A protein surface made of β-strands and loops poses a chemical problem: oily side chains lie among charges and backbone groups already satisfied by water. A binder has to cover the former while repaying the latter for any water it displaces. Here that surface belongs to a head morphogenesis protein.

Target sequence: MNGPTMCHTRGDSFVVQGRVSQDGIPVDITDWVIRSQVRNGSEVVAELVISMTDATKGLYRAEALDTTNWPLVTLDIDIHYAMPGGYKYTTPTGKVAVKPGGYYAP

The starting minibinder has three strands and a helix: GSFYFGKKYERKPKKGGKPRQYLVQAERMPDSSIRKVTVFESDAEDDEDYEAFIERLFDEAERLFR

Structure prediction before any mutation:
Amino acid sequence: MNGPTMCHTRGDSFVVQGRVSQDGIPVDITDWVIRSQVRNGSEVVAELVISMTDATKGLYRAEALDTTNWPLVTLDIDIHYAMPGGYKYTTPTGKVAVKPGGYYAP
Amino acid sequence: GSFYFGKKYERKPKKGGKPRQYLVQAERMPDSSIRKVTVFESDAEDDEDYEAFIERLFDEAERLFR
């Protein structure tokens, strides 16, 4: 089940900032493997680049710096976590409605 | 099972431009009470208030998900 749909301006960088916590206490995610895709149906539009902004505080980013080639449709996004010990979790699918922007790269 | 909370916010950037939308999601992972994912959309530009705003969104998601 999804929450509300985000709107994204095509051509802008697309950035997700995440925080993992347990009962309000940040979780150390240093050894986690995090992946995220933005998809149009079965087609992967982007594999977001993951970086740990402060892994000991559960903070990471997932980003696509150049979204010029994203289609003007509503896309699916999810985040997959692989934790030490073998547990895996994928977030419910989010929605990103891609809108035209004022910037066009040649 | 997983439980989730989703809420959309708008913030007009201090340096101008159209309001930007931020999606906040919080969900509990299977087998734990971990709360967690706040999803943001940003063009990666910061202003003086941006990081404080992001921290407030994380804190609000933690509070509301309980």

All structures here are computer-generated, and every effect on binding is predicted from them rather than measured. Each variant is compared with its parent, the best design so far. Residues are the binder's unless identified as the target's.

## Variant 1

Q: Should p.Lys8Pro + p.Gln21Arg + p.Lys36Val be considered a gain-of-binding variant?

A: No, it is predicted to lose binding. Each strand receives one replacement, but neither variant nor parent docks convincingly, so contacts cannot explain the difference.

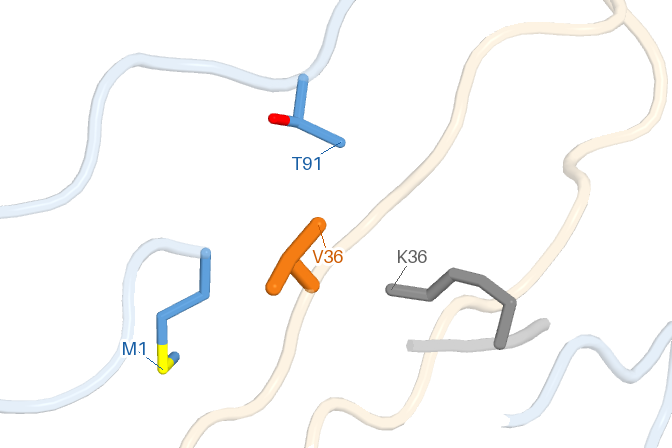
p.Lys36Val near target Met1 and Thr91, with the parent overlaid on the new pose; close-ups show old side chains gray, new ones orange and target residues blue. In every panel, a dashed line is a polar contact in that particular model; the discussion ignores those that don't recur across predictions.

## Variant 2

Q: Does p.Tyr4Phe + p.Lys8His + p.Gln21Thr favour binding or disfavour it?

A: The prediction disfavours it. The first strand gives up a hydroxyl and a full charge, the second gains a branched side chain, and the binder's placement remains uncertain.

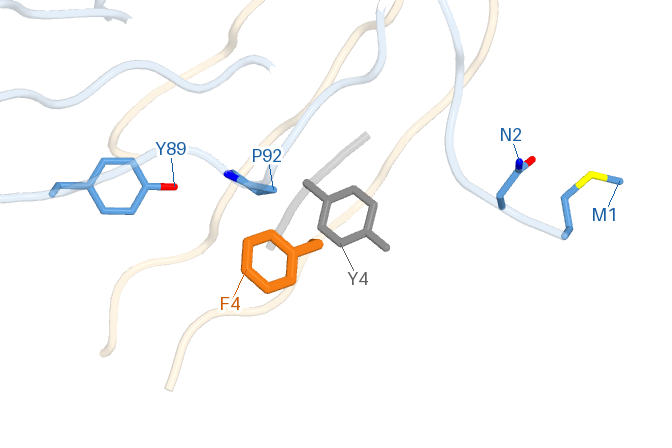
p.Tyr4Phe with target Met1, Asn2, Tyr89 and Pro92.

## Variant 3

Q: Would p.Asp31Val + p.Tyr50His + p.Asp59Tyr be preferred over the parent for engaging the target?

A: No, the parent is expected to bind better. Acids leave a loop and the helix, and a helix ring shrinks, without producing a reliable interface.

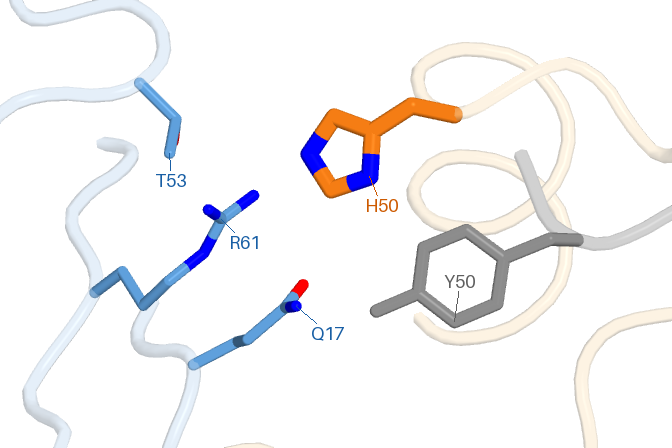
p.Tyr50His near target Gln17, Thr53 and Arg61, with the parent overlaid on the new pose.

## Variant 4

Q: Does p.Gln21Val + p.Phe40Tyr + p.Phe58Tyr count as a gain of binding?

A: No, the model predicts a loss. Rings on the third strand and helix acquire hydroxyls, while the second strand loses an amide. No trustworthy pose reveals which matters.

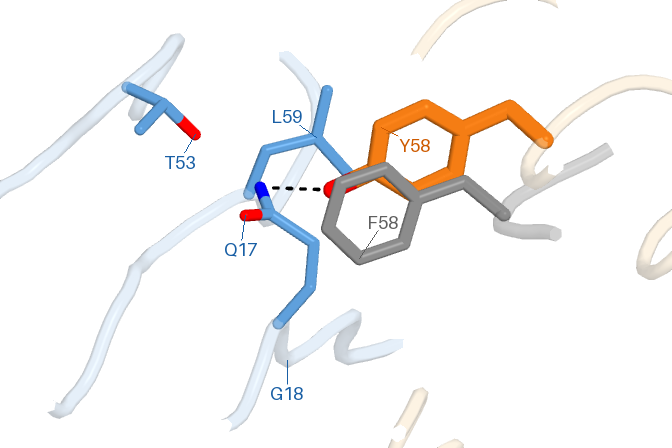
p.Phe58Tyr near target Gln17, Gly18 and Leu59, with the parent overlaid on the new pose.

## Variant 5

Q: Is binding favoured or disfavoured by p.Gln21Met + p.Leu23Phe + p.Glu27Met?

A: Disfavoured, by prediction. The second strand becomes oilier, yet the binder still finds no definite position.

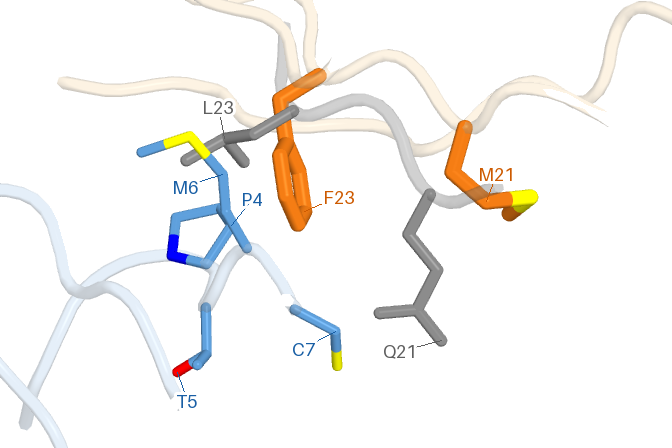
p.Leu23Phe + p.Gln21Met beside target Pro4, Thr5, Met6 and Cys7.

## Variant 6

Q: Would p.Leu23Met + p.Asp31Ala + p.Phe58Leu engage the target better than the parent?

A: No, the computed advantage stays with the parent. The second strand gains a flexible side chain, a loop loses a charge and the helix loses a ring. Docking remains too uncertain to interpret.

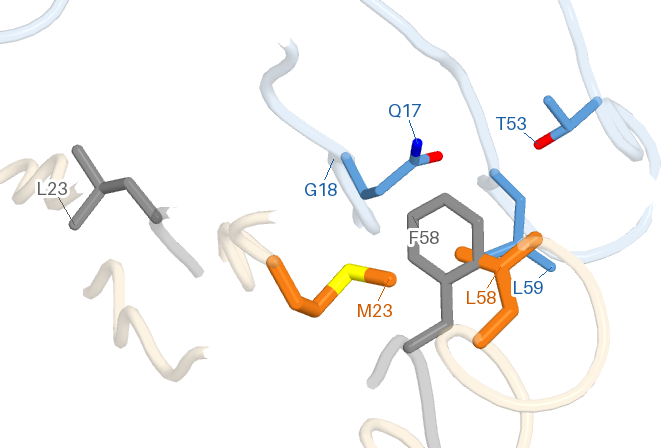
p.Phe58Leu + p.Leu23Met, with target Gln17, Gly18 and Leu59 and the parent overlaid on the new pose.

## Variant 7

Q: Should p.Arg35Phe + p.Thr38Val be considered a gain-of-binding variant?

A: Yes, it is predicted to gain binding, and becomes the parent. A credible pose appears, with the third strand against the target. Phe35 forms a backbone-to-backbone hydrogen bond with target Ser21, and Val38 nestles against target Val16 and Ile79.

Valine resembles threonine with a methyl replacing the hydroxyl, which plausibly suits those oily neighbours. The Phe35 bond needs no ring, so any benefit from that side chain may be indirect. Neither replacement is tested alone.

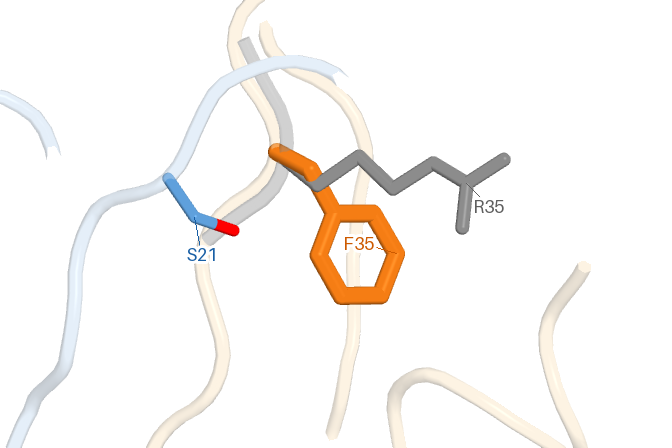
p.Arg35Phe beside target Ser21.

## Variant 8

Q: Does p.Lys18Arg + p.Ser32Gly + p.Phe40Ile favour binding or disfavour it?

A: The prediction strongly disfavours it, and the pose becomes uncertain again. In the parent, loop residue Lys18 and third-strand Ser32 make no lasting target contact, whereas Phe40 lies against target Met6, Phe14, Val16 and Ile77. Losing that broad ring is the likeliest cause, since isoleucine may cover the patch poorly.

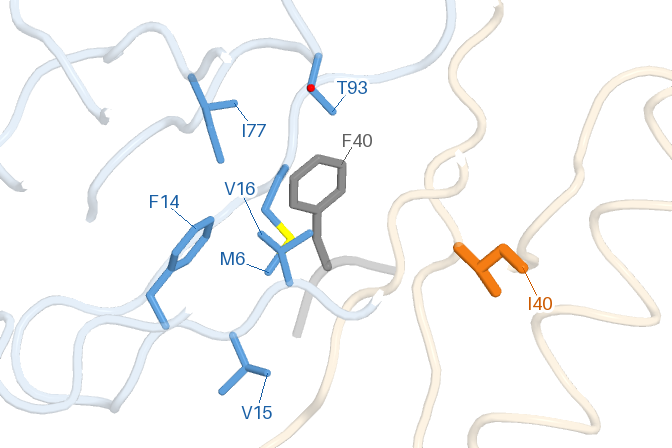
p.Phe40Ile overlaid on the parent's pose, with target Met6, Phe14, Val16 and Ile77.

## Variant 9

Q: Would p.Lys8Leu + p.Lys36Ile + p.Ala44Asp be preferred over the parent?

A: Yes, it is predicted to bind far better, and takes over as parent. Lys8 only grazes target Pro4 and Thr5, while Leu8 packs against target Pro4 and Met6. Ile36 keeps the lysine's contact with target Tyr81 and adds target Val20. In a loop, Asp44 turns alanine's glancing contacts into packing with target Val15 and a salt bridge with target Arg61.

Elsewhere, Gln21 and Glu27 gain hydrogen bonds to the target's Cys7 backbone and Tyr89 respectively, although Phe40 loses target Met6. Matching oil to oil and acid to base probably helps, but the replacements share the credit.

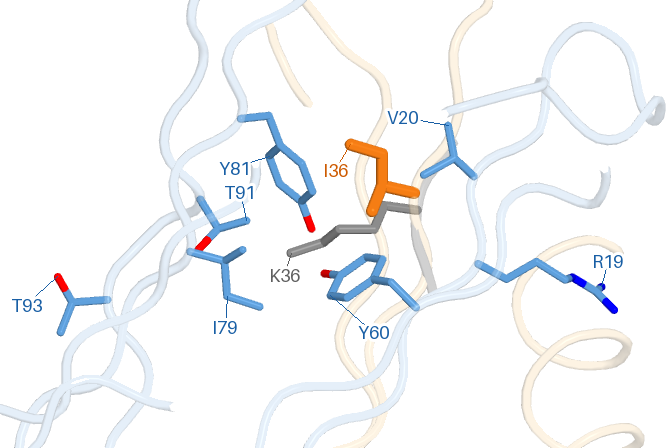
p.Lys36Ile among target Val20, Ile79 and Tyr81.

## Variant 10

Q: Is p.Ser33Lys + p.Phe35Glu + p.Phe40Pro a gain-of-binding variant?

A: No, it suffers a large predicted loss, with no dependable pose. All three positions lie on the third strand. In the parent, Ser33 hydrogen-bonds to target Gln22 and Asp23, Phe35 pairs with target Ser21, and Phe40 covers target Phe14, Val16 and Ile77. Proline lacks both an aromatic ring and a backbone NH, so it may disrupt packing and strand alike.

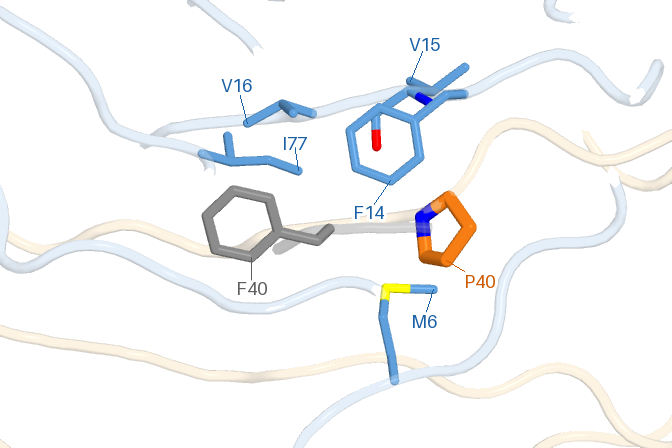
p.Phe40Pro overlaid on the parent's pose, with target Phe14, Val16 and Ile77.

## Variant 11

Q: Is binding helped or hindered by p.Gln21Tyr + p.Ile34Leu + p.Phe40Tyr?

A: Greatly hindered, the model predicts. Tyr21 loses glutamine's hydrogen bond to the target's Cys7 backbone. Leu34 trades packing on target Gln22 for faint contacts. Tyr40 meets target Met6 instead of Phe14, Val16 and Ile77, suggesting that a hydroxyl sits badly in that oily patch. Nearby, Ser42 and Asp43 lose their bonds to target His8 and Ser13 respectively.

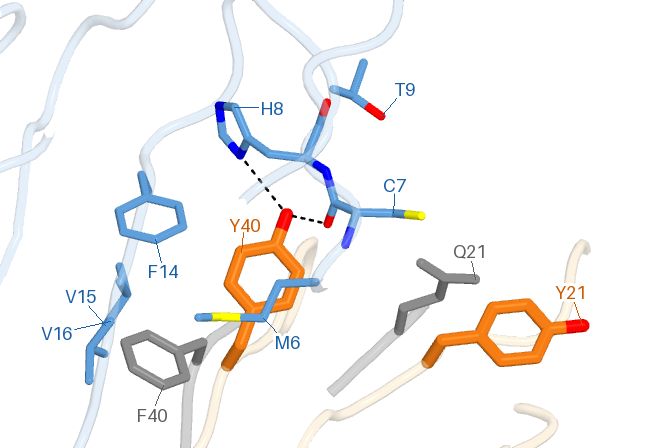
p.Phe40Tyr + p.Gln21Tyr with target Met6, Cys7, Phe14 and Val16.

## Variant 12

Q: Would p.Pro30Ser + p.Ile54Val + p.Glu62Leu be preferred over the parent?

A: No, the parent is expected to bind far better. Loop residue Pro30 rests on target Tyr89, a contact serine loses. On the helix, Ile54 brushes target Gln17, while Val54 meets target Arg19. Leu62 lies against target Asp23, giving up glutamate's salt bridge with target Arg19 and hydrogen bond with target Ser21.

Glu55 picks up a bridge to that arginine, but Leu8, Glu27 and Met29 each lose some packing. Leucine is probably a poor partner for such polar surroundings.

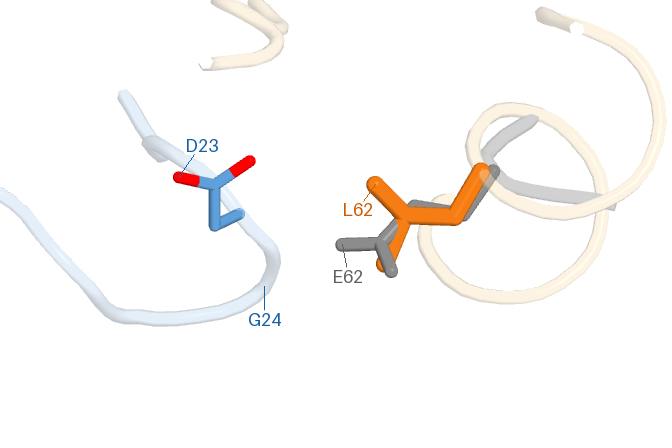
p.Glu62Leu near target Asp23 and Gly24, with the parent overlaid on the new pose.

## Variant 13

Q: Does p.Asp43Lys + p.Phe58Leu count as a gain of binding?

A: No, predicted binding falls sharply. Asp43 pairs through its backbone with target Ser13, whereas Lys43 brings a positive charge close to target Arg61. Phe58 spreads over target Gln17, Gly18, Arg19 and Leu59; Leu58 keeps only the arginine, adding a backbone hydrogen bond. Ile36 and Ser42 also lose contacts. Repulsion and reduced coverage may both contribute.

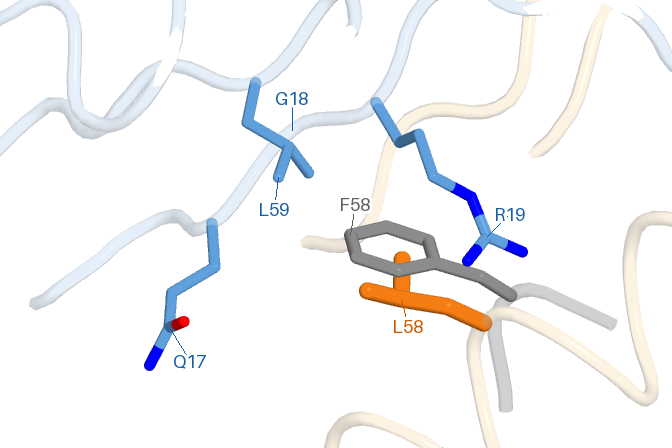
p.Phe58Leu with target Gln17, Gly18, Arg19 and Leu59.

## Variant 14

Q: Does p.Met29Phe + p.Ser33Val favour binding or disfavour it?

A: The computation weighs heavily against it. Met29, on the second strand, reaches target Trp32, Met83 and Tyr89, but the stiffer phenylalanine misses the tryptophan. Val33 cannot supply serine's hydroxyl, and the bonds to target Gln22 and Asp23 disappear. The binder shifts: Ile34 and Ile36 gain backbone bonds, apparently too little compensation as Leu8, Glu27 and Pro30 lose packing.

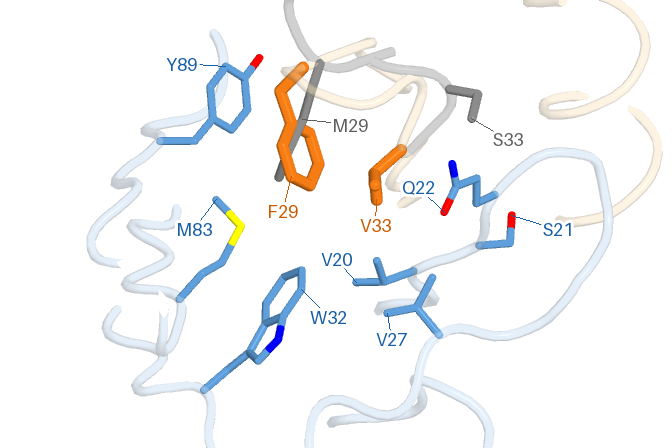
p.Met29Phe + p.Ser33Val with target Gln22, Trp32, Met83 and Tyr89.

## Variant 15

Q: Would p.Lys18Arg + p.Glu41Ser + p.Glu51Gln be preferred over the parent?

A: Yes, it is predicted to bind better, and becomes the parent. Where Lys18 has no stable contact, Arg18 packs against and hydrogen-bonds to target Thr9 and forms a salt bridge with target Asp12. Arginine's broad charged tip can serve several partners at once.

On the third strand, Ser41 gives up glutamate's contacts with target Val15 and Gln17, merely skimming the surface. The helix offers that glutamine other partners: Gln51 gains a hydrogen bond and Ile54 packs against it. These gains seemingly outweigh the loss, though no replacement is isolated.

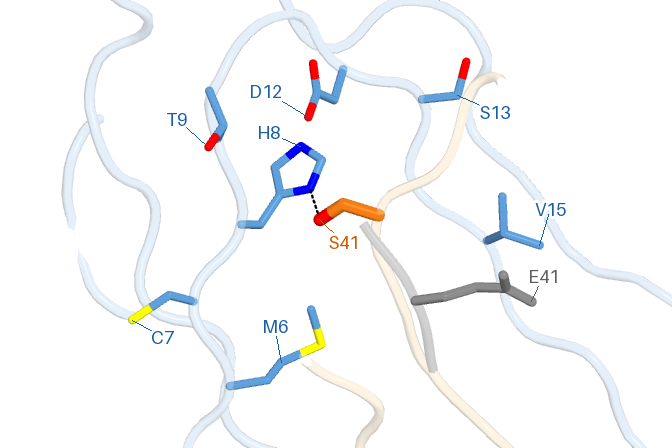
p.Glu41Ser with target Met6, Ser13 and Val15.

## Variant 16

Q: Should p.Ser32Gly + p.Ile34Thr + p.Asp43Ala be considered a gain-of-binding variant?

A: No, the predicted effect is about neutral, so the parent stays. Gly32 and Thr34 replace light contacts with backbone bonds to target Asp23 and Ser21 respectively. Ala43 just reaches target Ser13, where this parent's aspartate has no lasting contact. Possibly offsetting this, Arg18 loses its salt bridge and Tyr50 its bond to target Gln17.

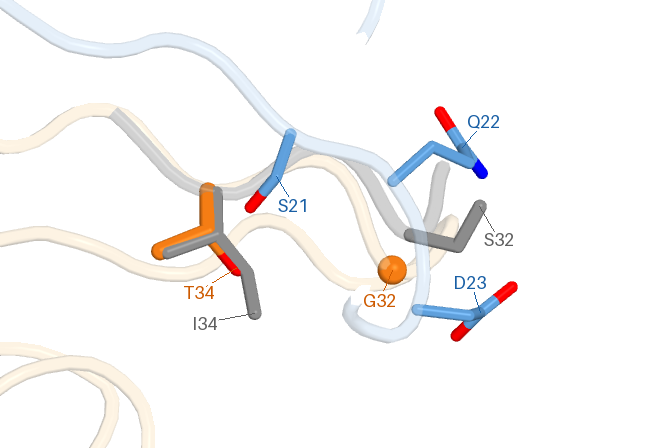
p.Ser32Gly + p.Ile34Thr beside target Ser21, Gln22 and Asp23.

## What this target asks of a binder

The best design is variant 15, which also carries the replacements of variants 7 and 9. It docks confidently and is predicted to bind far better than the start.

Final sequence: GSFYFGKLYERKPKKGGRPRQYLVQAERMPDSSIFIVVVFSSDDEDDEDYQAFIERLFDEAERLFR

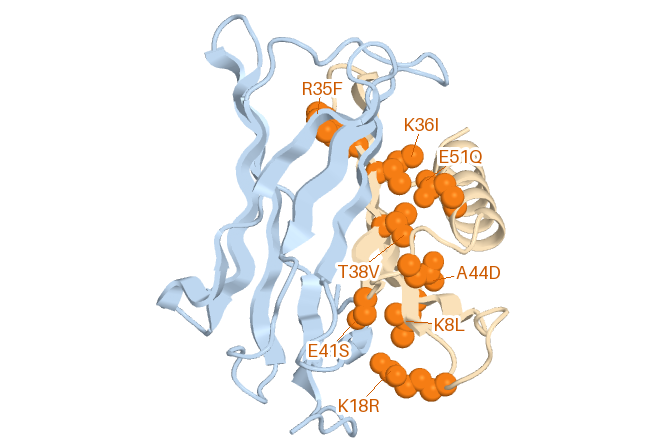
The final complex, with the target pale blue, the binder pale orange and side chains that differ from the start as orange spheres.

The predictions favour nonpolar packing from Leu8 and Leu23 on target Pro4 and Met6, Tyr4 on target Met1, and flexible Met29 on target Tyr87 and Tyr89. Polar partners accompany them: Arg18 for target Thr9 and Asp12, Gln21 for the target's Cys7 backbone, and Glu27 for target Tyr89.

On the helix, they favour Tyr50, Gln51 and Ile54 around target Gln17, a broad ring at 58 over target Gln17 to Arg19, and acids at 59 and 62 facing that arginine. Earlier parents also support hydrophobic Ile36, Val38 and Phe40, a hydroxyl at 33 and an acid at 44, although their contacts are less evident in the final model.

The predictions discourage replacing Phe40, shrinking Phe58, putting positive charge near target Arg61, and making positions 33 or 62 oily. Each warning comes from combined replacements, so it remains an inference.